# A nanobody against an aldolase/citrate lyase family protein

The target was an aldolase/citrate lyase family protein from Trebonia sp.

Target sequence: MDSEYRPRRTCMSVPASSERFLAKARELAADEVMLDLEDSVAPAAKDTARDLAVGALKAGGWDGRLVAVRINGASTPWAYKDVIAVVEGAPGAVDSLVLPKVTSPSAVSWLDLLLGQAEQVAGLPPGA

Starting nanobody: QVKLEESGGGSVQAGGSLRLSCAASGHLRPIYKMGWFRQVPGKEREGVARINSADGSTWYADSVRDRFTISQDNAKNTVYLQMNSLKLEDTAIYYCTLWFLTVSLGPEPPEVWGQGTQVTVSS

A model of the two together, with the target as the first chain:
Amino acid sequence: MDSEYRPRRTCMSVPASSERFLAKARELAADEVMLDLEDSVAPAAKDTARDLAVGALKAGGWDGRLVAVRINGASTPWAYKDVIAVVEGAPGAVDSLVLPKVTSPSAVSWLDLLLGQAEQVAGLPPGA
Amino acid sequence: QVKLEESGGGSVQAGGSLRLSCAASGHLRPIYKMGWFRQVPGKEREGVARINSADGSTWYADSVRDRFTISQDNAKNTVYLQMNSLKLEDTAIYYCTLWFLTVSLGPEPPEVWGQGTQVTVSS
């Protein structure tokens, strides 16, 4: 049973380290956009790219498209920060987190747990 | 694990109004999106409206913008679609959808679908 929630025709991947590409991606006629924190982003730019991606997600303009963020691999020191920043900083703005270079089931389990924790924080009402 | 229960469909004359409801139950995560798709027989499903549970932001297809309004009652995990100024071309099966942020090996969202509710607009 395959879902046809949105016909998948085109996906554009953009490096989140580039403000120019992030701005242009909002204007493209792609069905799906992936903001990349991983392979297209140099190690020295990983923290900056994370902040830029969250800023772009918070700014909006992605509606009507599927939005994905490719985070850094689970064995890297950036991965947990990527998840927390995206989920807590722009809750509900992203449709999928793409985990690259998976080599064991434990990486997926870890990410599922971390995602759940980040969503709990993001879902708390103010001053409850 | 999540179930969606739609209601509010029916028949109405052109220019009239209907309000659809969709209640979500089961294992809901704190952040989700809900929305509506519609399907005219013989055509592909098309998105109608969507709402983000976290901040209430909305999206509408151009064909329904300014006539339809999506809203939510977070206490009941329910979304509503107020459909005003209905036209013959709005006749379709309307499906409630819900999706969570997923972990994937490639970009694809999960989705949960309701059973669909018929909306018929007549002249």
């Amino acid at each position: 049973m395959d879902s046809e929630y949105r016909p998948r025709r085109t996906c554009m991947s953009v490096p989140a380290s580039s403000e120019r590409f992030l701005a242009k991606a909002r204007e493209l006629a792609a069905d799906e956009v992936m903001l990349d924190l991983e392979d297209s982003v140099a190690p020295a730019a990983k923290d900056t790219a994370r902040d830029l991606a969250v800023g772009a997600l918070k700014a909006g303009g992605w509606d009507g498209r599927l939005v994905a963020v490719r985070i850094n691999g689970a064995s890297t020191p950036w991965a947990y920060k990527d998840v927390i920043a995206v989920v807590e900083g722009a809750p509900g703005a992203v449709d999928s987190l793409v985990l690259p270079k998976v080599t064991s089931p434990s990486a997926v389990s870890w990410l599922d747990l971390l995602l759940g924790q980040a969503e709990q924080v993001a879902g708390l009402p103010p001053g409850a | 694990q999540v179930k969606l229960e739609e209601s509010g469909g029916g028949s109405v004359q052109a220019g009239g109004s209907l309000r659809l409801s969709c209640a979500a139950s089961g294992h809901l995560r704190p952040i989700y999106k809900m929305g509506w798709f519609r399907q005219v027989p013989g055509k592909e499903r098309e998105g109608v409206a969507r709402i983000n549970s976290a901040d209430g932001s909305t999206w509408y297809a151009d064909s329904v913008r300014d006539r339809f309004t999506i809203s939510q009652d977070n206490a009941k995990n329910t979304v509503y679609l107020q459909m005003n100024s209905l036209k013959l071309e709005d006749t379709a099966i309307y499906y409630c959808t819900l999706w969570f942020l997923t972990v994937s090996l490639g970009p694809e969202p999960p989705e949960v679908w309701g059973q669909g509710t018929q909306v018929t607009v007549s002249s």

All structures and binding effects here were computed, so experiments might show something different.

## CDR3 and the region around target Leu97

The first step changed binder valine 103 to leucine and glutamate 108 to threonine (numbered sequentially along the chain). The prediction flagged a possible affinity gain. Val103 had touched target Leu111, and the longer leucine also reached target Leu97 and Asp112. Glu108 had grazed target Glu32, whereas threonine hydrogen-bonded to it. Fuller packing or relief of like-charge repulsion could have helped. This design became the template, the best so far and the base for further replacements.

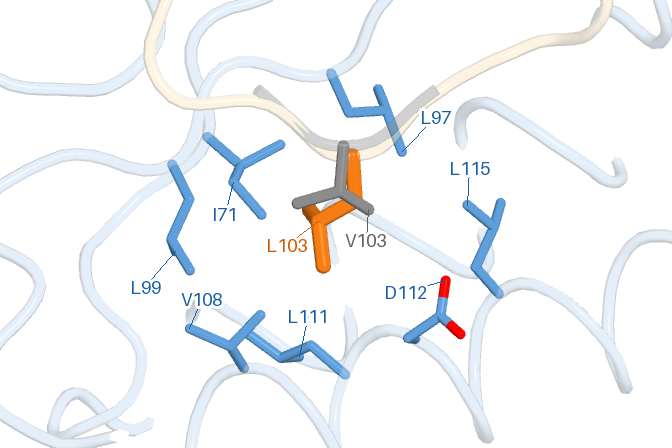
Valine 103 (old side chain, gray) to leucine (new, orange), with target residues including Leu97, Leu111 and Asp112 in blue. Throughout, dashed lines are the polar contacts of just the one model drawn; the text goes by what most predictions agree on, which may be fewer bonds.

Step two changed proline 110 to tyrosine and amounted to a neutral change in predicted binding. Neither residue held a lasting target contact, which may explain the tolerance, although some hydrogen bonds disappeared elsewhere. The template kept proline.

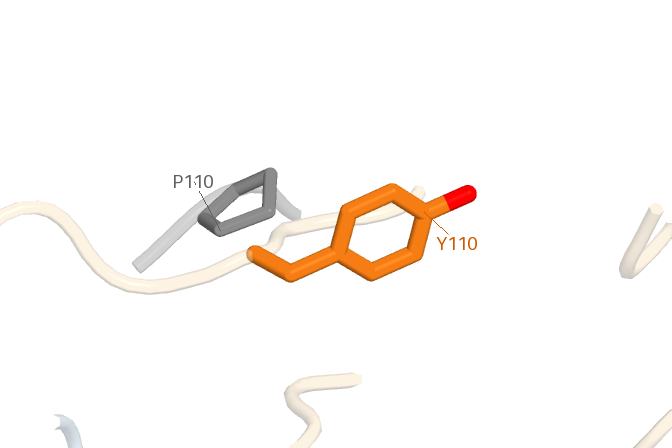
Proline 110 to tyrosine, with no target residue near enough to draw.

Step three changed alanine 54 to tryptophan and leucine 101 to lysine. Against the template, the predicted outcome was a large loss. Ala54 had rested on target Pro91, and Leu101 against target Val94, Leu115 and their neighbours. The variant could not be placed reliably and was dropped. Burying a charge at position 101 was a plausible cause, but the bulky tryptophan could also have contributed.

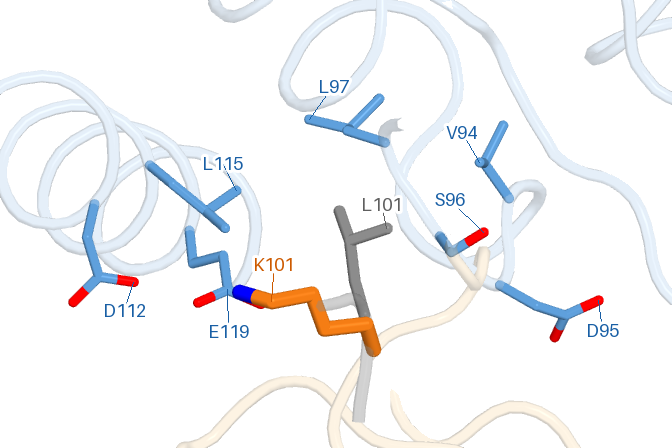
Leucine 101 to lysine, overlaid on the earlier pose beside target Val94, Leu97 and Leu115.

Step four changed leucine 101 to tyrosine alone. Modelled target engagement fell sharply, and leucine stayed. No dependable bound arrangement emerged, suggesting that the site around target Val94 and Leu115 suited a branched aliphatic side chain better than a large ring with a polar tip.

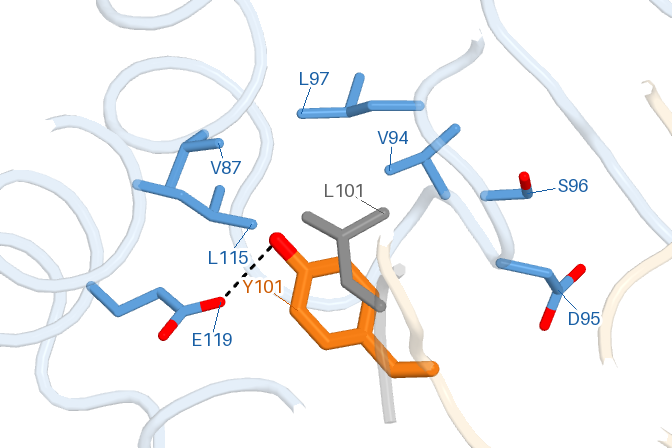
Leucine 101 to tyrosine, among target Val87, Val94, Leu97 and Leu115.

## CDR2 position 59 and the far half of CDR3

Step five changed tryptophan 59 to isoleucine and leucine 105 to aspartate. The calculations indicated that the pair disfavored complex formation, and it was set aside. Trp59 had covered target Asp63 and Gly64, but isoleucine kept only Gly64. Leu105 had packed against target Val102, whereas aspartate merely brushed target Val98 and Leu99. Either loss of packing could have mattered.

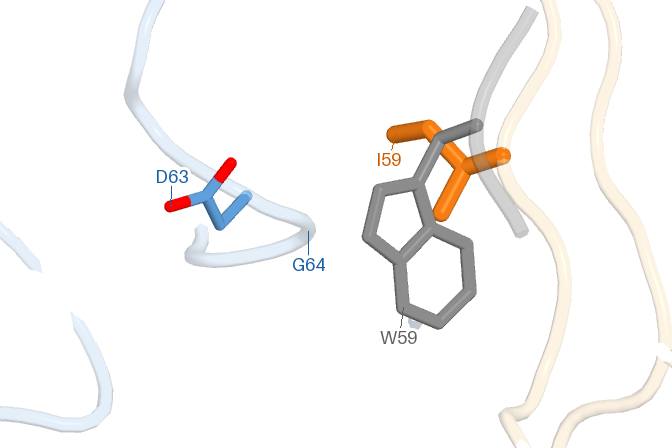
Tryptophan 59 to isoleucine, beside target Asp63 and Gly64.

Step six changed tryptophan 59 to arginine, serine 104 to threonine and glutamate 111 to leucine. Together they registered as a possible gain in predicted affinity and entered the template. Arg59 exchanged packing on target Gly64 for Trp62, kept Asp63, and hydrogen-bonded to the target's Ala93 backbone. Thr104 preserved serine's backbone hydrogen bonds with target Leu97 and Leu99 and added contact with Ser96. Position 111 made no stable contact either way. Binder Arg50 also formed a salt bridge with target Asp95, though that bridge had appeared in step five too. Positive charge plausibly suited this acidic region, but no replacement was isolated.

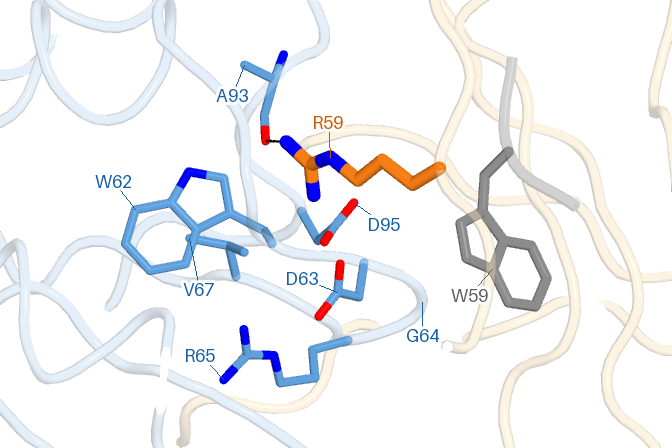
Tryptophan 59 to arginine, near target Trp62, Asp63, Ala93 and Asp95.

Step seven, proline 109 to glutamine, was a setback for computed binding. Proline had lain against target Leu66, Asp95 and Ser96, while glutamine only skimmed target Arg9. Binder Thr104 and Pro107 lost packing as well, so the rigid ring may have helped shape the loop. Proline was retained.

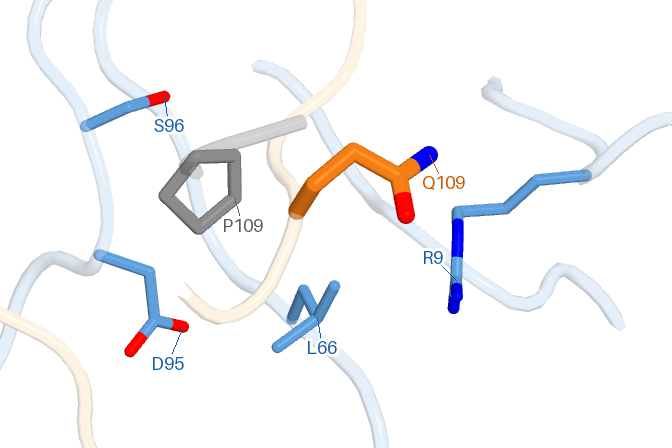
Proline 109 to glutamine, with target Arg9, Leu66, Asp95 and Ser96.

## CDR1 position 31

Step eight changed isoleucine 31 to aspartate. Compared with the template, the predicted binding outcome was a gain, and aspartate was carried forward. Isoleucine had touched target Ala122, yet aspartate had no persistent partner. Elsewhere, binder Asn52 regained a hydrogen bond to the target's Gly92 backbone, and binder Leu111 took over from Pro109 against target Leu66. The local contacts did not explain the gain, which may have been indirect.

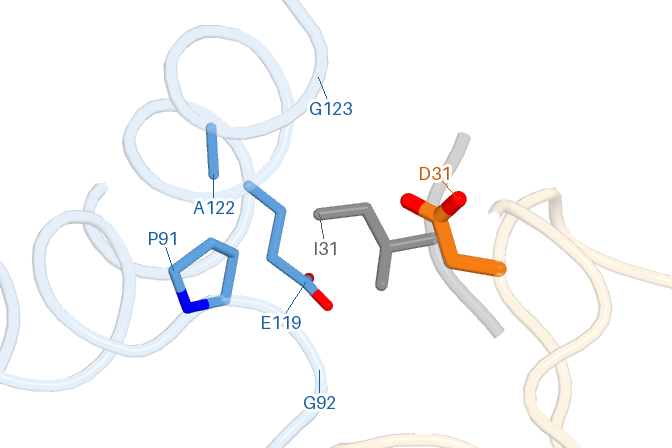
Isoleucine 31 to aspartate, near target Pro91, Glu119 and Ala122.

## The middle of CDR3 and the neighbouring loops

Step nine changed phenylalanine 100 to tyrosine, leucine 103 to valine and proline 110 to tyrosine. Predicted engagement was greatly reduced, and the template stood. Either ring at position 100 only grazed target Asp95, and position 110 remained without a partner. Val103 kept target Leu111 and touched Leu99, but gave up Leu97 and Asp112, making the shorter side chain a reasonable suspect.

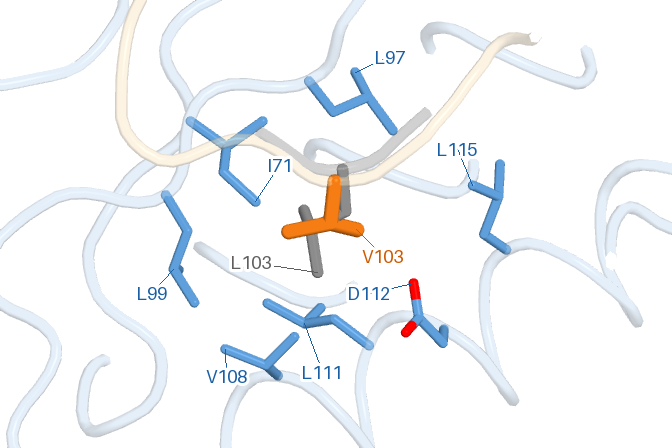
Leucine 103 to valine, among target Leu97, Leu99, Leu111 and Asp112.

Step ten changed threonine 104 to methionine and proline 107 to leucine. In the calculations, this strongly disfavored complex formation, and neither was kept. Thr104 had paired its backbone with target Leu97 and Leu99, while Pro107 had touched target Cys11 and made a backbone hydrogen bond to Ser96. The variant had no trustworthy placement. Threonine favors extended strands and proline restricts the backbone, so either replacement might have disturbed the pairing.

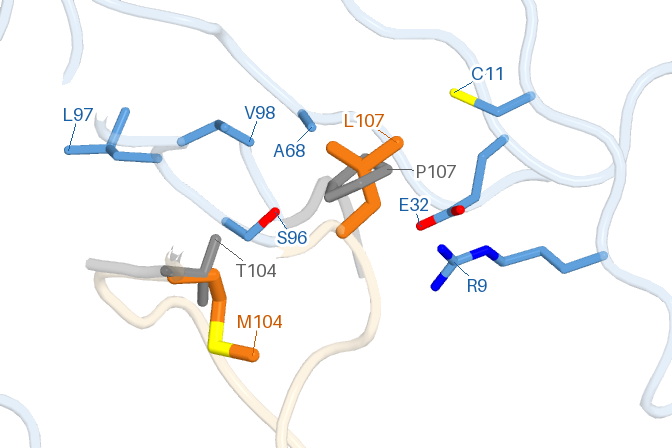
Threonine 104 to methionine and proline 107 to leucine, near target Cys11, Ser96, Leu97 and Val98.

Step eleven changed asparagine 52 to glycine, leucine 105 to phenylalanine and threonine 108 to asparagine. The prediction flagged a possible large affinity loss, so the template was unchanged. Gly52 lost the hydrogen bond to target Gly92. Phe105 left target Val102 for Leu99 and Val108, and Asn108 traded the hydrogen bond to target Glu32 for contact with Arg9. The new packing apparently did not compensate, though the three effects could not be separated.

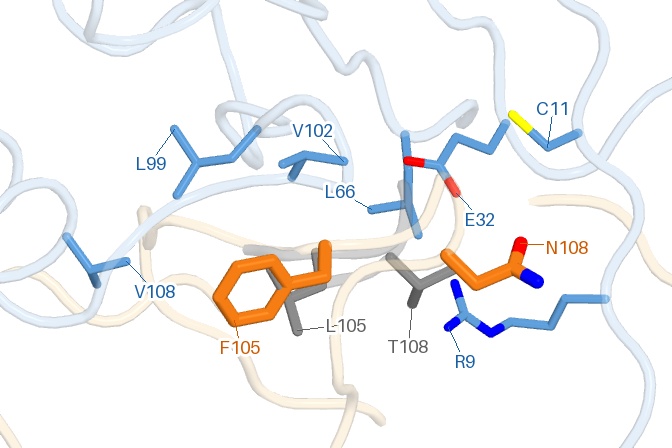
Leucine 105 to phenylalanine and threonine 108 to asparagine, with target Arg9, Glu32, Leu99, Val102 and Val108.

Step twelve changed aspartate 31 to threonine and phenylalanine 100 to tyrosine. It was a major predicted setback and was discarded. Thr31 gained contact with target Glu119, while Tyr100, like phenylalanine, scarcely met target Asp95. The contacts that binder Asn52 and Leu111 had acquired in step eight disappeared. Those indirect losses may have mattered, but the responsible replacement remained unclear.

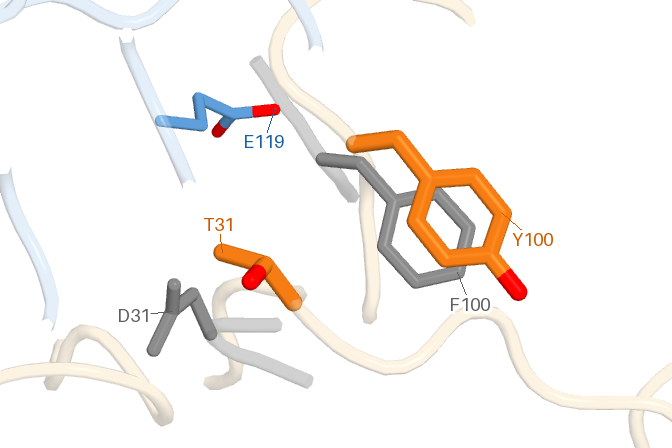
Aspartate 31 to threonine and phenylalanine 100 to tyrosine, with target Glu119.

Step thirteen changed arginine 59 to tryptophan, leucine 103 to valine and leucine 105 to threonine. Relative to the template, the computed outcome was a heavy loss, and none was adopted. Trp59 returned to target Asp63 and Gly64 but lacked the salt bridge that Arg59 by then made with target Asp95. Val103 held only target Leu111, while Thr105 still touched target Val102. Lost charge pairing and thinner hydrophobic packing were both plausible causes.

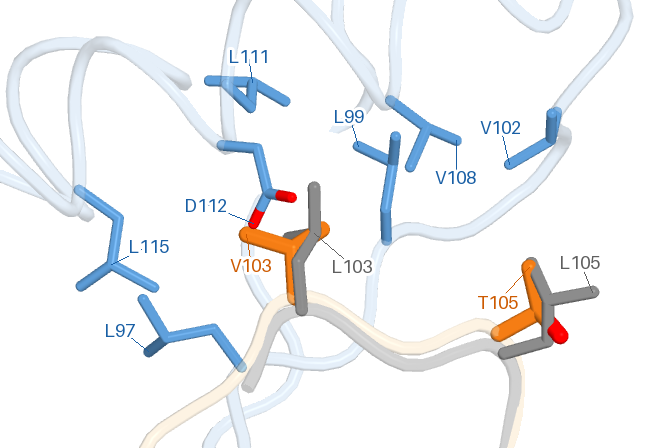
Leucine 103 to valine and leucine 105 to threonine, near target Leu97, Val102, Leu111 and Asp112.

Step fourteen changed leucine 103 to valine and proline 110 to tyrosine. Modelled engagement dropped far below that of the template, which was retained. Valine again lost target Leu97 and Asp112, and Tyr110 found no partner. Because Tyr110 alone had been neutral in an earlier template, this was the strongest evidence that position 103 needed leucine's reach.

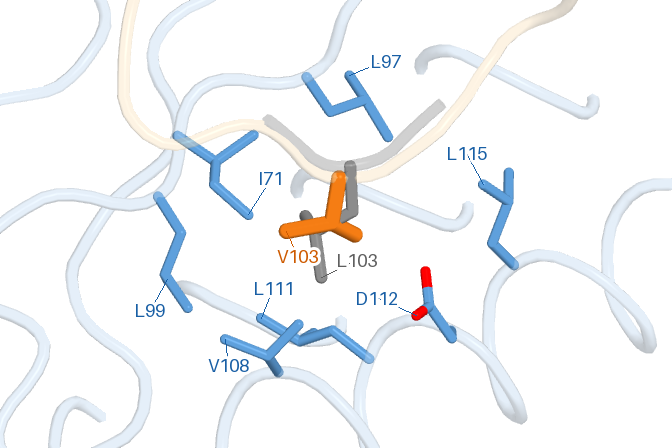
Leucine 103 to valine, beside target Leu97, Leu99, Leu111 and Asp112.

## CDR3 around target Asp95

Step fifteen changed leucine 101 to aspartate, leucine 105 to arginine and glycine 106 to aspartate. The calculations indicated that these strongly disfavored binding, and they were dropped. Leu101 had packed against target Val94, Asp95 and Leu115, and Leu105 against target Val102, while Gly106 had brushed target Ser96 and Val98. No reliable complex was obtained. Placing charges on this largely nonpolar surface was probably costly, and Asp101 may also have been repelled by target Asp95 and Glu119.

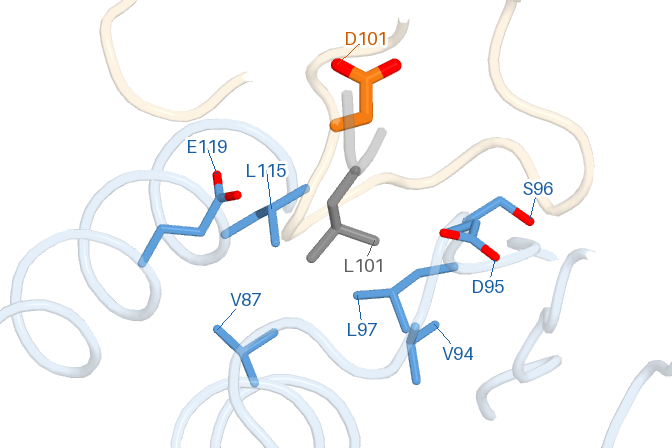
Leucine 101 to aspartate, overlaid on the earlier pose near target Val94, Asp95, Leu115 and Glu119.

Step sixteen changed tryptophan 99 to arginine. The prediction pointed to a possible severe affinity loss, and tryptophan stayed. Trp99 had packed against target Leu66 and Asp95 and hydrogen-bonded to the latter, whereas the arginine variant could not be positioned with confidence. A nearby acid was evidently not enough to favor arginine, perhaps because the ring's packing mattered and binder Lys33, Arg50 and Arg59 already paired with that charge.

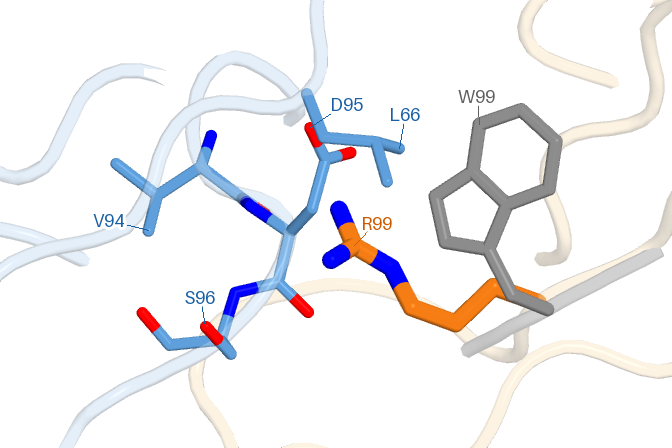
Tryptophan 99 to arginine, overlaid on the earlier pose beside target Leu66 and Asp95.

## The whole interface

The best design was the template from step eight, with far better predicted binding than the start. It carried Asp31, Arg59, Leu103, Thr104, Thr108 and Leu111.

Final nanobody: QVKLEESGGGSVQAGGSLRLSCAASGHLRPDYKMGWFRQVPGKEREGVARINSADGSTRYADSVRDRFTISQDNAKNTVYLQMNSLKLEDTAIYYCTLWFLTLTLGPTPPLVWGQGTQVTVSS

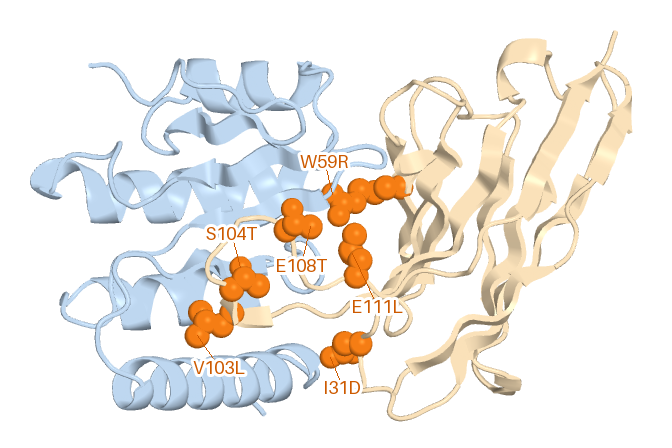
The final complex, with the target pale blue, the binder pale orange and side chains that differ from the start as orange spheres.

The predictions favored a CDR3 that paired its backbone with target Leu97 and Leu99 through Thr102 and Thr104, with leucines at binder positions 101, 103 and 105 covering the adjacent hydrophobic surface. They favored the large aromatic Trp99 and the rigid Pro109, each supported by a single replacement. Around this core, binder Lys33, Arg50 and Arg59 supplied positive charge to target Asp95, while the small polar Asn52 and Thr108 hydrogen-bonded to target Gly92 and Glu32, though their individual contributions were untested. Aspartate was preferred to isoleucine at binder position 31 despite making no steady contact.

In the binder, the predictions argued against tyrosine at 101, arginine at 99 and glutamine at 109. With the weaker certainty of combined replacements, they also argued against charges at 101 or 105, a shorter side chain at 103, and replacing Thr104 and Pro107 together with larger residues.